Target, a putative translation initiation inhibitor of the YjgF family from Saliniramus: MRRFITTTQSPEAEFGFARAVIQDPFVFLSCVYGYDPESMTMPEDVTQQTCNCWDSIAATLQGAESALEEIVKARICVTDPAYGEPVLDACARRMAEILPASTLMVVSGLMRPEMKVGIEVTAMWSLAREW

Starting nanobody: QVQLVETGGGLVQAGGSLRLSCAASGNSISGMRLGWFRQAPGKQRELVAAISSSGITYYADSVKGRFTISRDNTKGSVYLQMNSLKPEDTAVYYCAALAFYEDGSREIYWGRGTQVTVSS

Modelled complex:
């Protein structure tokens, strides 16, 4: 059965998409951006935006009965080539023991000019492998 | 802080049946995945069956159609019905619970194991 995770703190309801879609054994997360969860402002520093993305991803995965180490695919979008290396460095600290298939793309922009990074992940429940 | 205790193991003839039970105590298991693993002598521990908190099940290919996992969240229990047992099913069977945390981590709790021996 397909299940959905929704939140009132983002445009998902407004634009008709879910925070995450759970379709056994997969969890598909919509792209997250680096908003500070308390103030809902976007930090200037792209590394801080990246850390905020991963914190949001981690919390969403818990709600899906999953964890960071179950991520199998990551798509990372940055708005400037200069952000590539610092964003990859920050992601590597979170992905070092996970080793998901990863793509980093330089895109012409994200929905808001202050958004410098967006991260989309897919997780797979580890029922067939080790726990 | 979850403690798991398996019961129901024993000696059975090939083609027979056994029902394993696992009682959980401590924190609620209602948000956890539950599973049964087994380890035969000289082999690595392998997943046999798992069940999500919503009742979605998974089975190893070697046991599909013969084994059935179920859970009772009210009693805090998980069960494994094993039918048409084969000598290659001989192993120590472990109950396991997988917890998920807000920081993105997970933790696995293991039972002590129960021996299942299938004679030919």
């Amino acid at each position: 059965m397909r299940r959905f995770i929704t939140t009132t703190q983002s445009p998902e309801a407004e634009f008709g998409f879910a925070r995450a879609v759970i379709q056994d054994p997969f969890v598909f997360l919509s792209c997250v951006y680096g908003y500070d969860p308390e103030s809902m402002t976007m930090p200037e520093d792209v590394t801080q935006q990246t850390c905020n993305c991963w914190d949001s991803i981690a919390a969403t995965l818990q709600g899906a009965e999953s964890a960071l180490e179950e991520i199998v695919k990551a798509r990372i979008c940055v708005t400037d080539p200069a952000y590539g290396e610092p964003v990859l460095d920050a992601c590597a600290r979170r992905m070092a023991e996970i080793l998901p298939a990863s793509t980093l793309m330089v895109v012409s922009g994200l929905m808001r000019p202050e958004m410098k990074v967006g991260i989309e992940v897919t997780a797979m429940w580890s029922l067939a492998r080790e726990w | 802080q979850v403690q798991l205790v398996e019961t129901g193991g024993g000696l059975v003839q090939a083609g027979g049946s056994l029902r394993l039970s696992c009682a959980a105590s401590g924190n609620s298991i209602s948000g956890m995945r539950l599973g049964w693993f087994r380890q035969a002598p000289g082999k690595q521990r392998e997943l046999v069956a798992a069940i999500s908190s919503s009742g979605i099940t998974y089975y190893a290919d070697s046991v599909k159609g013969r084994f059935t996992i179920s859970r009772d969240n009210t009693k805090g229990s998980v069960y494994l019905q094993m039918n048409s047992l084969k000598p290659e099913d001989t192993a120590v069977y472990y109950c396991a619970a997988l917890a998920f945390y807000e920081d993105g981590s997970r933790e696995i709790y293991w039972g002590r194991g129960t021996q299942v021996t299938v004679s030919s």

The site spans the target's helices and loop from Ala58 to Glu70, a loop at Asp24, and a tail bearing Trp125, Leu127 and Trp131. It offers acidic side chains beside hydrophobic ones. The nanobody's CDR3 lies along the first stretch and reaches Trp131, while CDR2 faces Asp24, Glu65 and the tail.

All structures and binding outcomes here come from computation, with none measured. Numbering runs sequentially along each chain, without an antibody scheme. Each design edits the baseline, the best design so far.

## Design 1

Problem: What does Ser52Trp + Tyr58Trp + Ala96Ile do? In CDR2, Ser52 grazes target Glu65 and Trp125, and Tyr58 rests on target Leu127. CDR3's Ala96 meets target Trp131.

Solution: It ranks about level with the baseline, which stays. Trp52 now presses against both neighbours, the other two keep their partners, and framework Phe37 reaches target Ala128. The added bulk brings no net predicted benefit.

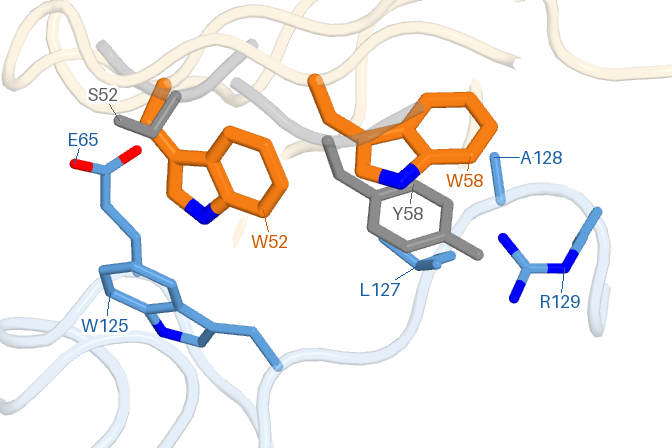
Ser52Trp and Tyr58Trp near target Glu65, Trp125 and Leu127, with old side chains gray, new ones orange and target residues blue. Throughout, dashed lines are the polar contacts of just the one model drawn; the text follows the consensus of the predictions, so the two can differ.

## Design 2

Problem: CDR2's Ser53 hydrogen-bonds to target Glu65. In CDR3, Ala96 touches target Trp131 and Gly104 pairs backbones with target Leu68. How does Ser53Arg + Ala96Pro + Gly104Asp fare?

Solution: It scores far below the baseline and is dropped. The nanobody cannot be placed reliably, so there are no contacts to interpret. Losing a glycine or adding a proline might distort CDR3, but any of the edits could be responsible.

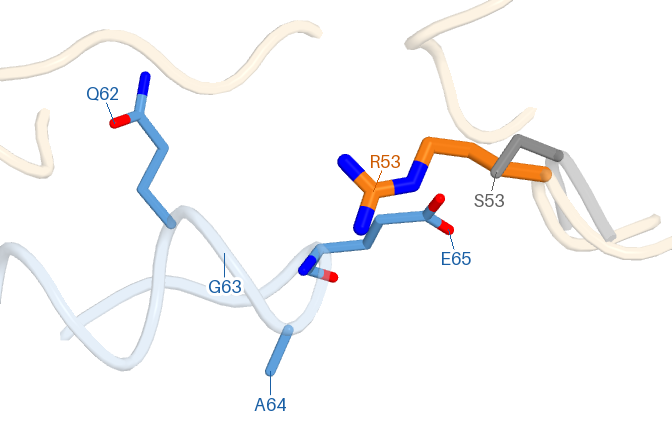
Ser53Arg, overlaid on the baseline pose, near target Gln62 and Glu65.

## Design 3

Problem: Ser54 in CDR2 only brushes target Arg3. What happens with Ser54Tyr?

Solution: The ranking hardly moves, and serine stays. Tyrosine lies against target Arg3 and Glu65 and hydrogen-bonds to the backbone of target Gly63. The contacts do not explain why this earns nothing.

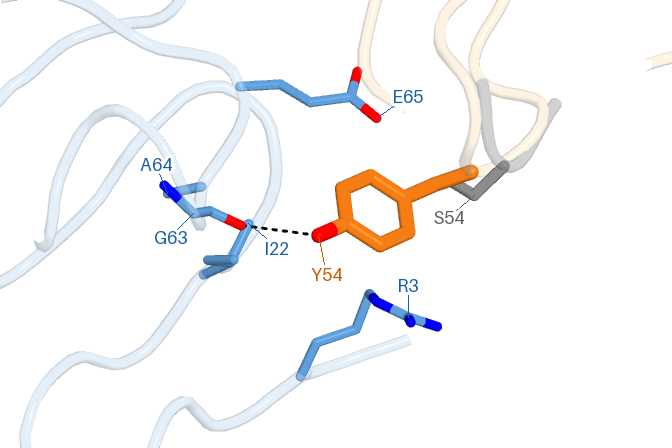
Ser54Tyr beside target Arg3, Gly63 and Glu65.

## Design 4

Problem: Tyr58Leu replaces the CDR2 ring resting on target Leu127 with a branched aliphatic side chain. Where does it rank?

Solution: Higher, and it becomes the baseline. Leu58 settles against target Trp125 instead. A compact hydrophobic group probably fits this part of the tail more easily than a long, flat ring.

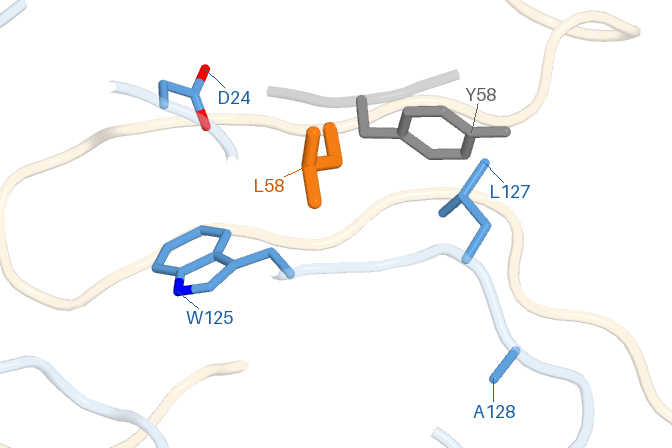
Tyr58Leu with target Trp125 and Leu127.

## Design 5

Problem: CDR2's Ile56 sits against target Asp24 and Trp125. What follows from Ile56Phe?

Solution: The result is a better predicted binder, and the edit is kept. Phe56 holds both contacts and adds target Pro25, while binder Ala50 now meets Trp125. Aromatic rings often stack well on proline, and this one appears to bridge the target's loop and tail.

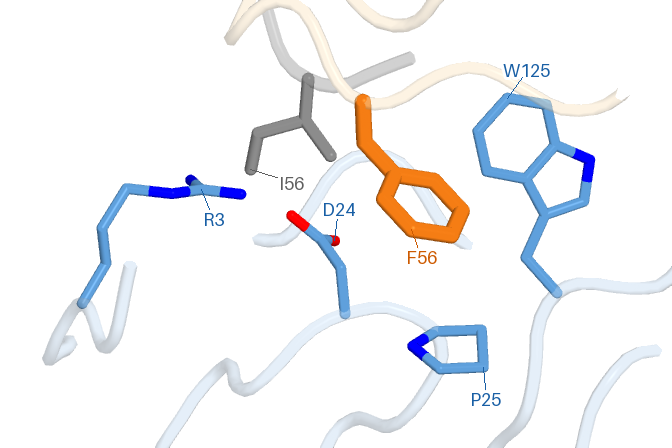
Ile56Phe among target Asp24, Pro25 and Trp125.

## Design 6

Problem: Ser52 in CDR2 now leans on target Trp125, while Tyr101 in CDR3 skims target Ala58 and Gln62. How does Ser52Asn + Tyr101Lys compare?

Solution: It scores above the baseline, and both edits carry forward. Asn52 stays against Trp125 and hydrogen-bonds to target Asp24, as binder Ser54 now does too. Lys101 remains peripheral. Supplying donors to the Asp24 carboxylate is a plausible reason, although the two edits are not separated here.

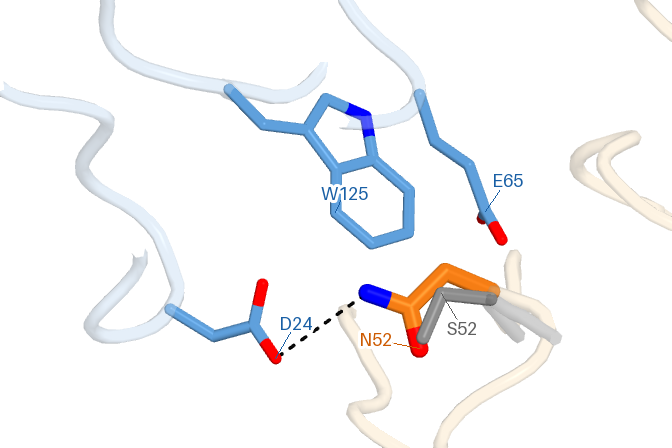
Ser52Asn near target Asp24, Glu65 and Trp125.

## Design 7

Problem: CDR1's Arg33 forms a salt bridge with target Glu70, bonds to the backbone of target Glu65 and lies on target Trp125. What does Arg33Lys change?

Solution: The design ranks lower, so arginine stays. Lysine keeps those interactions, but binder Arg106 loses its bridge to Glu70 and binder Glu102 slips off target Ala59. Arginine's broad, flat head may help organize its surroundings in a way that charge alone cannot.

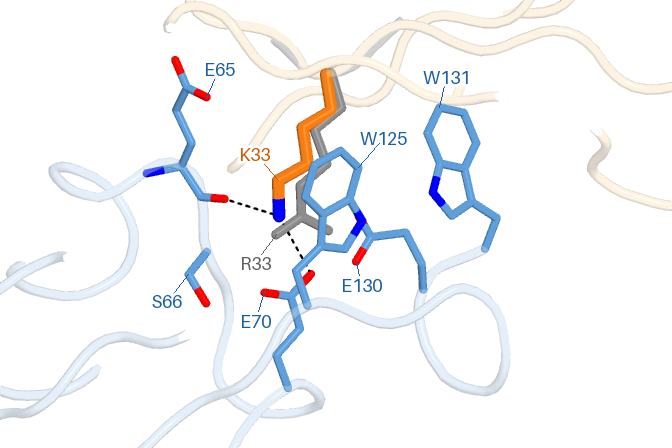
Arg33Lys with target Glu65, Glu70 and Trp125.

## Design 8

Problem: Ser54Thr adds a methyl group to the CDR2 serine bonded to target Asp24. Does the ranking shift?

Solution: Not appreciably, and the baseline stands. Thr54 gives up that hydrogen bond and touches target Arg3. Either the changes offset each other or this bond matters little.

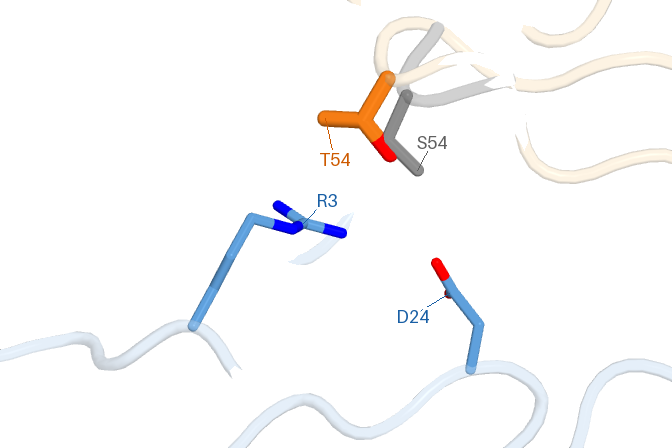
Ser54Thr beside target Arg3 and Asp24.

## Design 9

Problem: Arg106 in CDR3 forms salt bridges with target Glu69 and Glu70 and also contacts target Ala67 and Trp131. What is the effect of Arg106Pro?

Solution: It gives a poorer predicted binder and is set aside. Proline makes no lasting target contact. Binder Gly104 loses its backbone bond to target Leu68, and binder Phe100 and Glu102 lose packing against target Gln62 and Ala59. Beyond removing a charge, proline probably bends the loop out of register.

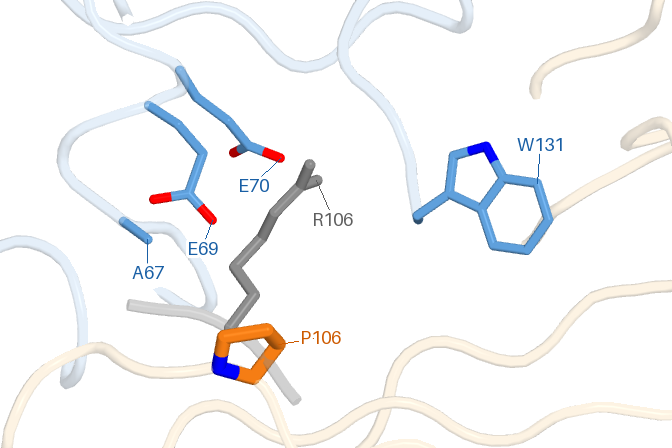
Arg106Pro near target Ala67, Glu69, Glu70 and Trp131.

## Design 10

Problem: CDR2's Asn52 bonds to target Asp24 and rests on target Trp125. How does Asn52Met score?

Solution: Far below the baseline, so asparagine remains. Methionine contacts target Glu65 and Trp125 but cannot donate a hydrogen bond to Asp24. Binder Arg33 and Ala50 also lose Trp125, and binder Glu102 loses target Ala59. Since tryptophan is tolerated here in Design 1, the lost bond and disturbed neighbours are likelier causes than size alone.

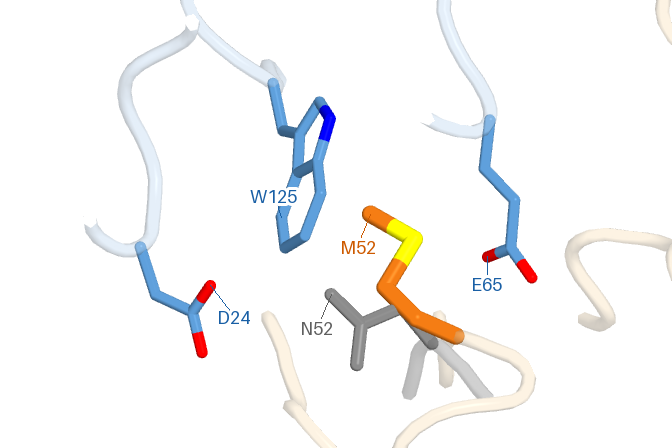
Asn52Met with target Asp24, Glu65 and Trp125.

## Design 11

Problem: Leu98, Arg106 and Ile108 in CDR3 all touch target Trp131, and Arg106 also pairs with target Glu69 and Glu70. What comes of Leu98Lys + Arg106Thr + Ile108Thr?

Solution: The trio ranks higher and forms the new baseline. Lys98 takes over the salt bridge to Glu69, lies along Trp131 and hydrogen-bonds to its backbone. Both threonines make only glancing contact. Lysine's hydrocarbon stem and charged tip seem well matched to a ring beside an acid, though the gain belongs to the edits as a group.

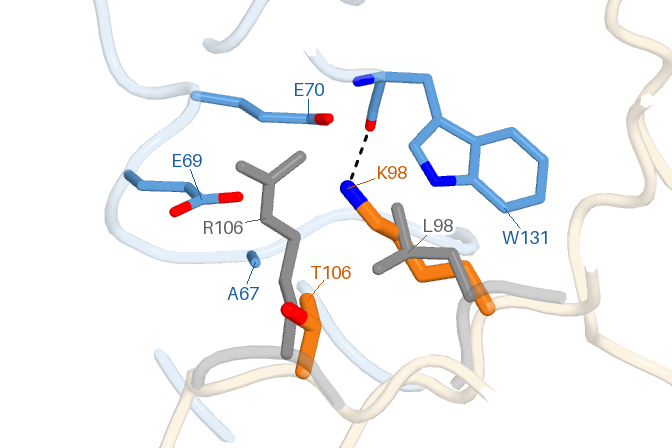
Arg106Thr and Leu98Lys near target Glu69, Glu70 and Trp131.

## Design 12

Problem: Where does Tyr59Phe + Ala96Pro + Lys98Ile land? CDR2's Tyr59 grazes target Leu127. In CDR3, Ala96 touches target Trp131, and Lys98 engages both that residue and target Glu69.

Solution: It scores below the baseline, and none of it is kept. Pro96 and Ile98 still meet Trp131, Phe59 stays marginal, and binder Ser54 gains a bond to target Arg3. Losing lysine's salt bridge and hydrogen bond is a likely cost, but the proline may contribute.

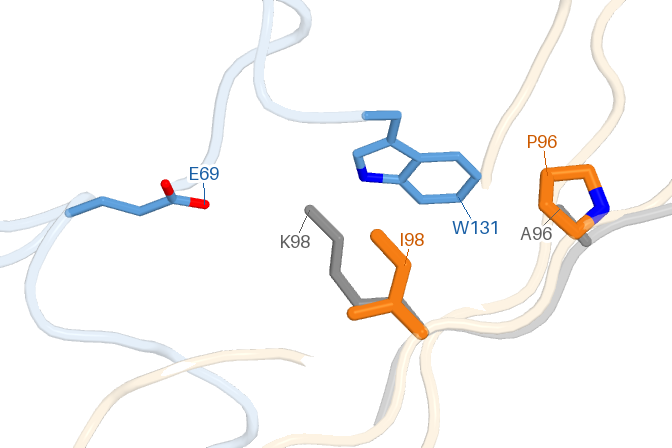
Lys98Ile and Ala96Pro beside target Glu69 and Trp131.

## Design 13

Problem: CDR2's Leu58 now spans target Trp125, Ser126 and Leu127. CDR3's Phe100 covers target Gln62, Glu65, Ser66 and Ala67, with a backbone hydrogen bond to Gln62. How does Leu58Tyr + Phe100Tyr do?

Solution: This pair ranks lower and is discarded. Tyr100 keeps the same partners, but Tyr58 misses Ser126. Binder Glu102 loses a backbone bond to target Ala59, while framework Gln44 gains a hydrogen bond to target Arg129. Undoing Design 4 could account for the drop, leaving the effect of Tyr100 uncertain.

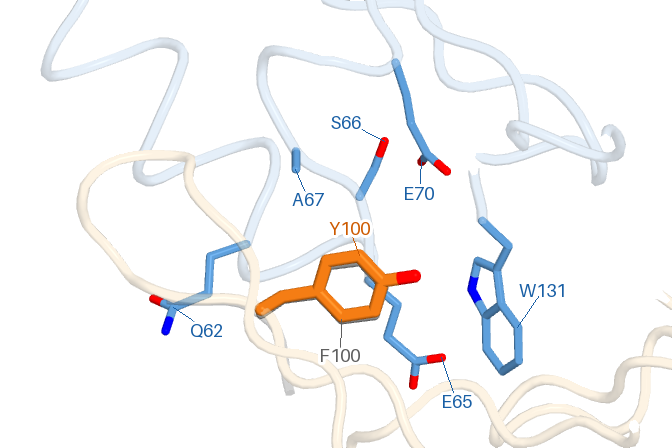
Phe100Tyr with target Gln62, Glu65, Ser66 and Ala67.

## Design 14

Problem: Tyr59 in CDR2 scarcely reaches target Leu127. What does Tyr59Phe do alone?

Solution: It scores about even with the baseline and is not adopted. Phenylalanine is just as peripheral, so the hydroxyl appears unimportant. This points to the CDR3 edits as the source of the decline in Design 12.

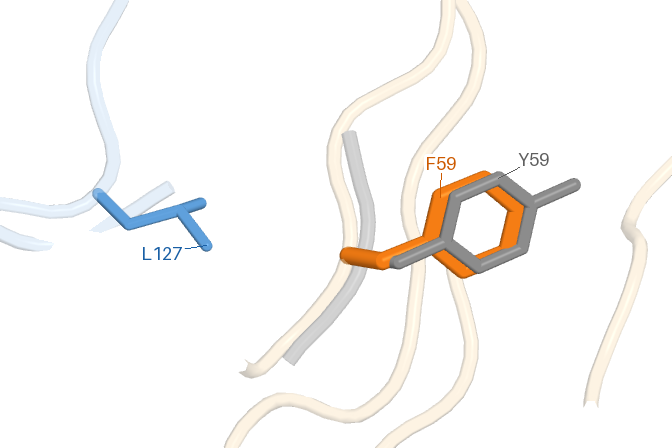
Tyr59Phe near target Leu127.

## Design 15

Problem: CDR3's Glu102 sits against target Ala59, and their backbones share a hydrogen bond. What about Glu102Thr?

Solution: The rank is essentially unchanged, and glutamate stays. Thr102 keeps the backbone bond and shifts its packing to target Gln62, which loses its hydrogen bond with binder Phe100. The main chain probably matters more here than the side chain.

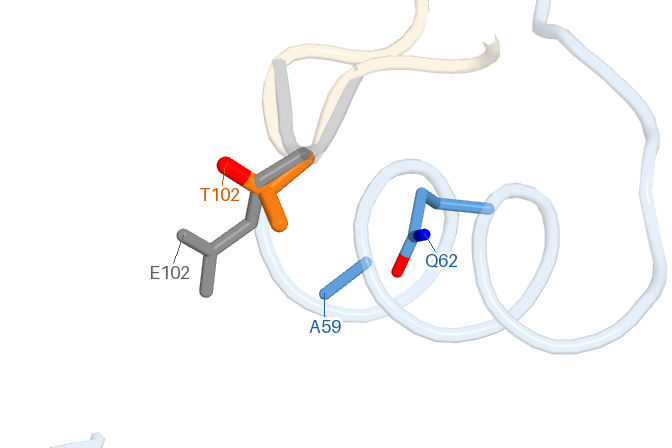
Glu102Thr beside target Ala59 and Gln62.

## Design 16

Problem: In CDR3, Phe100 covers target Gln62 and Glu65 through Ala67, while Asp103 brushes target Ala58, Leu68 and Arg94. How does Phe100Trp + Asp103Tyr compare?

Solution: It is a far poorer predicted binder, and the baseline holds. Trp100 retains only Glu65 and Ser66, and Tyr103 hardly meets the target. Binder Lys101 picks up a backbone bond to Gln62, but Lys98 loses its bridge to target Glu69 and Glu102 leaves target Ala59. Either larger ring may be displacing the loop.

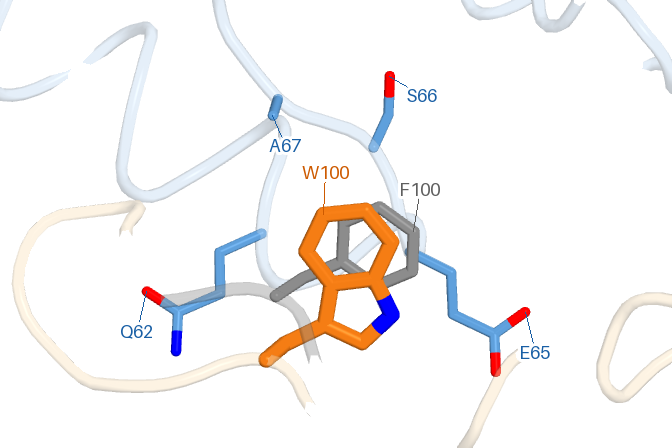
Phe100Trp near target Gln62, Glu65, Ser66 and Ala67.

## Design 17

Problem: CDR2's Leu58 lies along target Trp125 through Leu127, and CDR3's Phe100 against target Gln62 and Glu65 through Ala67. What happens with Leu58Ala + Phe100Leu?

Solution: The design ranks far lower and is not kept. No dependable placement emerges, so its contacts are unknown. Shrinking both side chains plausibly removes too much packing surface, though their shares cannot be separated.

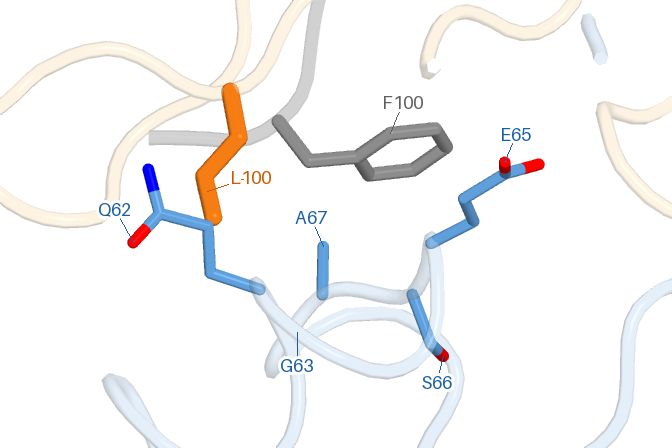
Phe100Leu, overlaid on the baseline pose, with target Gln62, Glu65, Ser66 and Ala67.

## What the predictions favor

The best overall is Design 11: QVQLVETGGGLVQAGGSLRLSCAASGNSISGMRLGWFRQAPGKQRELVAAINSSGFTLYADSVKGRFTISRDNTKGSVYLQMNSLKPEDTAVYYCAAKAFKEDGSTETYWGRGTQVTVSS

It carries Ser52Asn + Ile56Phe + Tyr58Leu + Leu98Lys + Tyr101Lys + Arg106Thr + Ile108Thr. It scores far above the starting nanobody, and its interface is predicted with confidence.

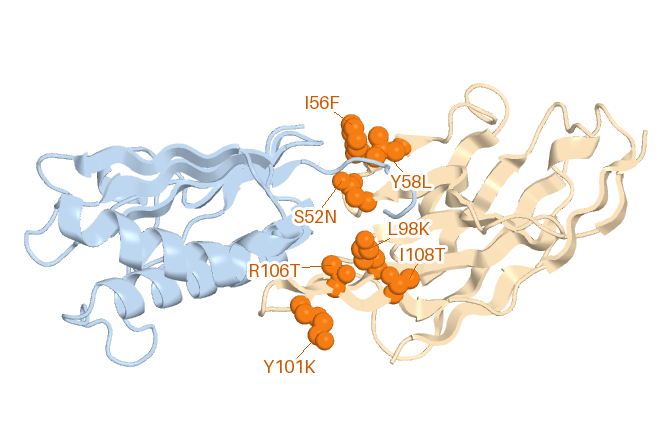
The whole final complex, with the target pale blue, the binder pale orange and side chains that differ from the start as orange spheres.

Along the target's tail, the predictions favor well-fitted hydrophobic side chains: an aromatic Phe56 spanning target Pro25 and Trp125, and a medium-sized Leu58 along target Trp125 through Leu127. Binder Phe37, Leu47, Ala50 and Ala96 surround target Trp131.

At the target's acids, they favor hydrogen-bond donors and positive charges in specific places. Binder Asn52 serves Asp24, Ser53 serves Glu65, Arg33 pairs with Glu70, and Lys98 pairs with Glu69. CDR3 does best with Phe100 lying over target Gln62 and Glu65 through Ala67, and with the backbones of Glu102 and Gly104 bonded to target Ala59 and Leu68.

The substitutions tried alone at binder positions 54, 59 and 102 make little predicted difference. The predictions argue against lysine at 33, methionine at 52, tyrosine at 58 and proline at 106. With less certainty, because the edits come in groups, they also discourage resizing Phe100, trimming Leu58 to alanine, removing the charge at 98, placing proline at 96, or putting charged residues at 53 and 104.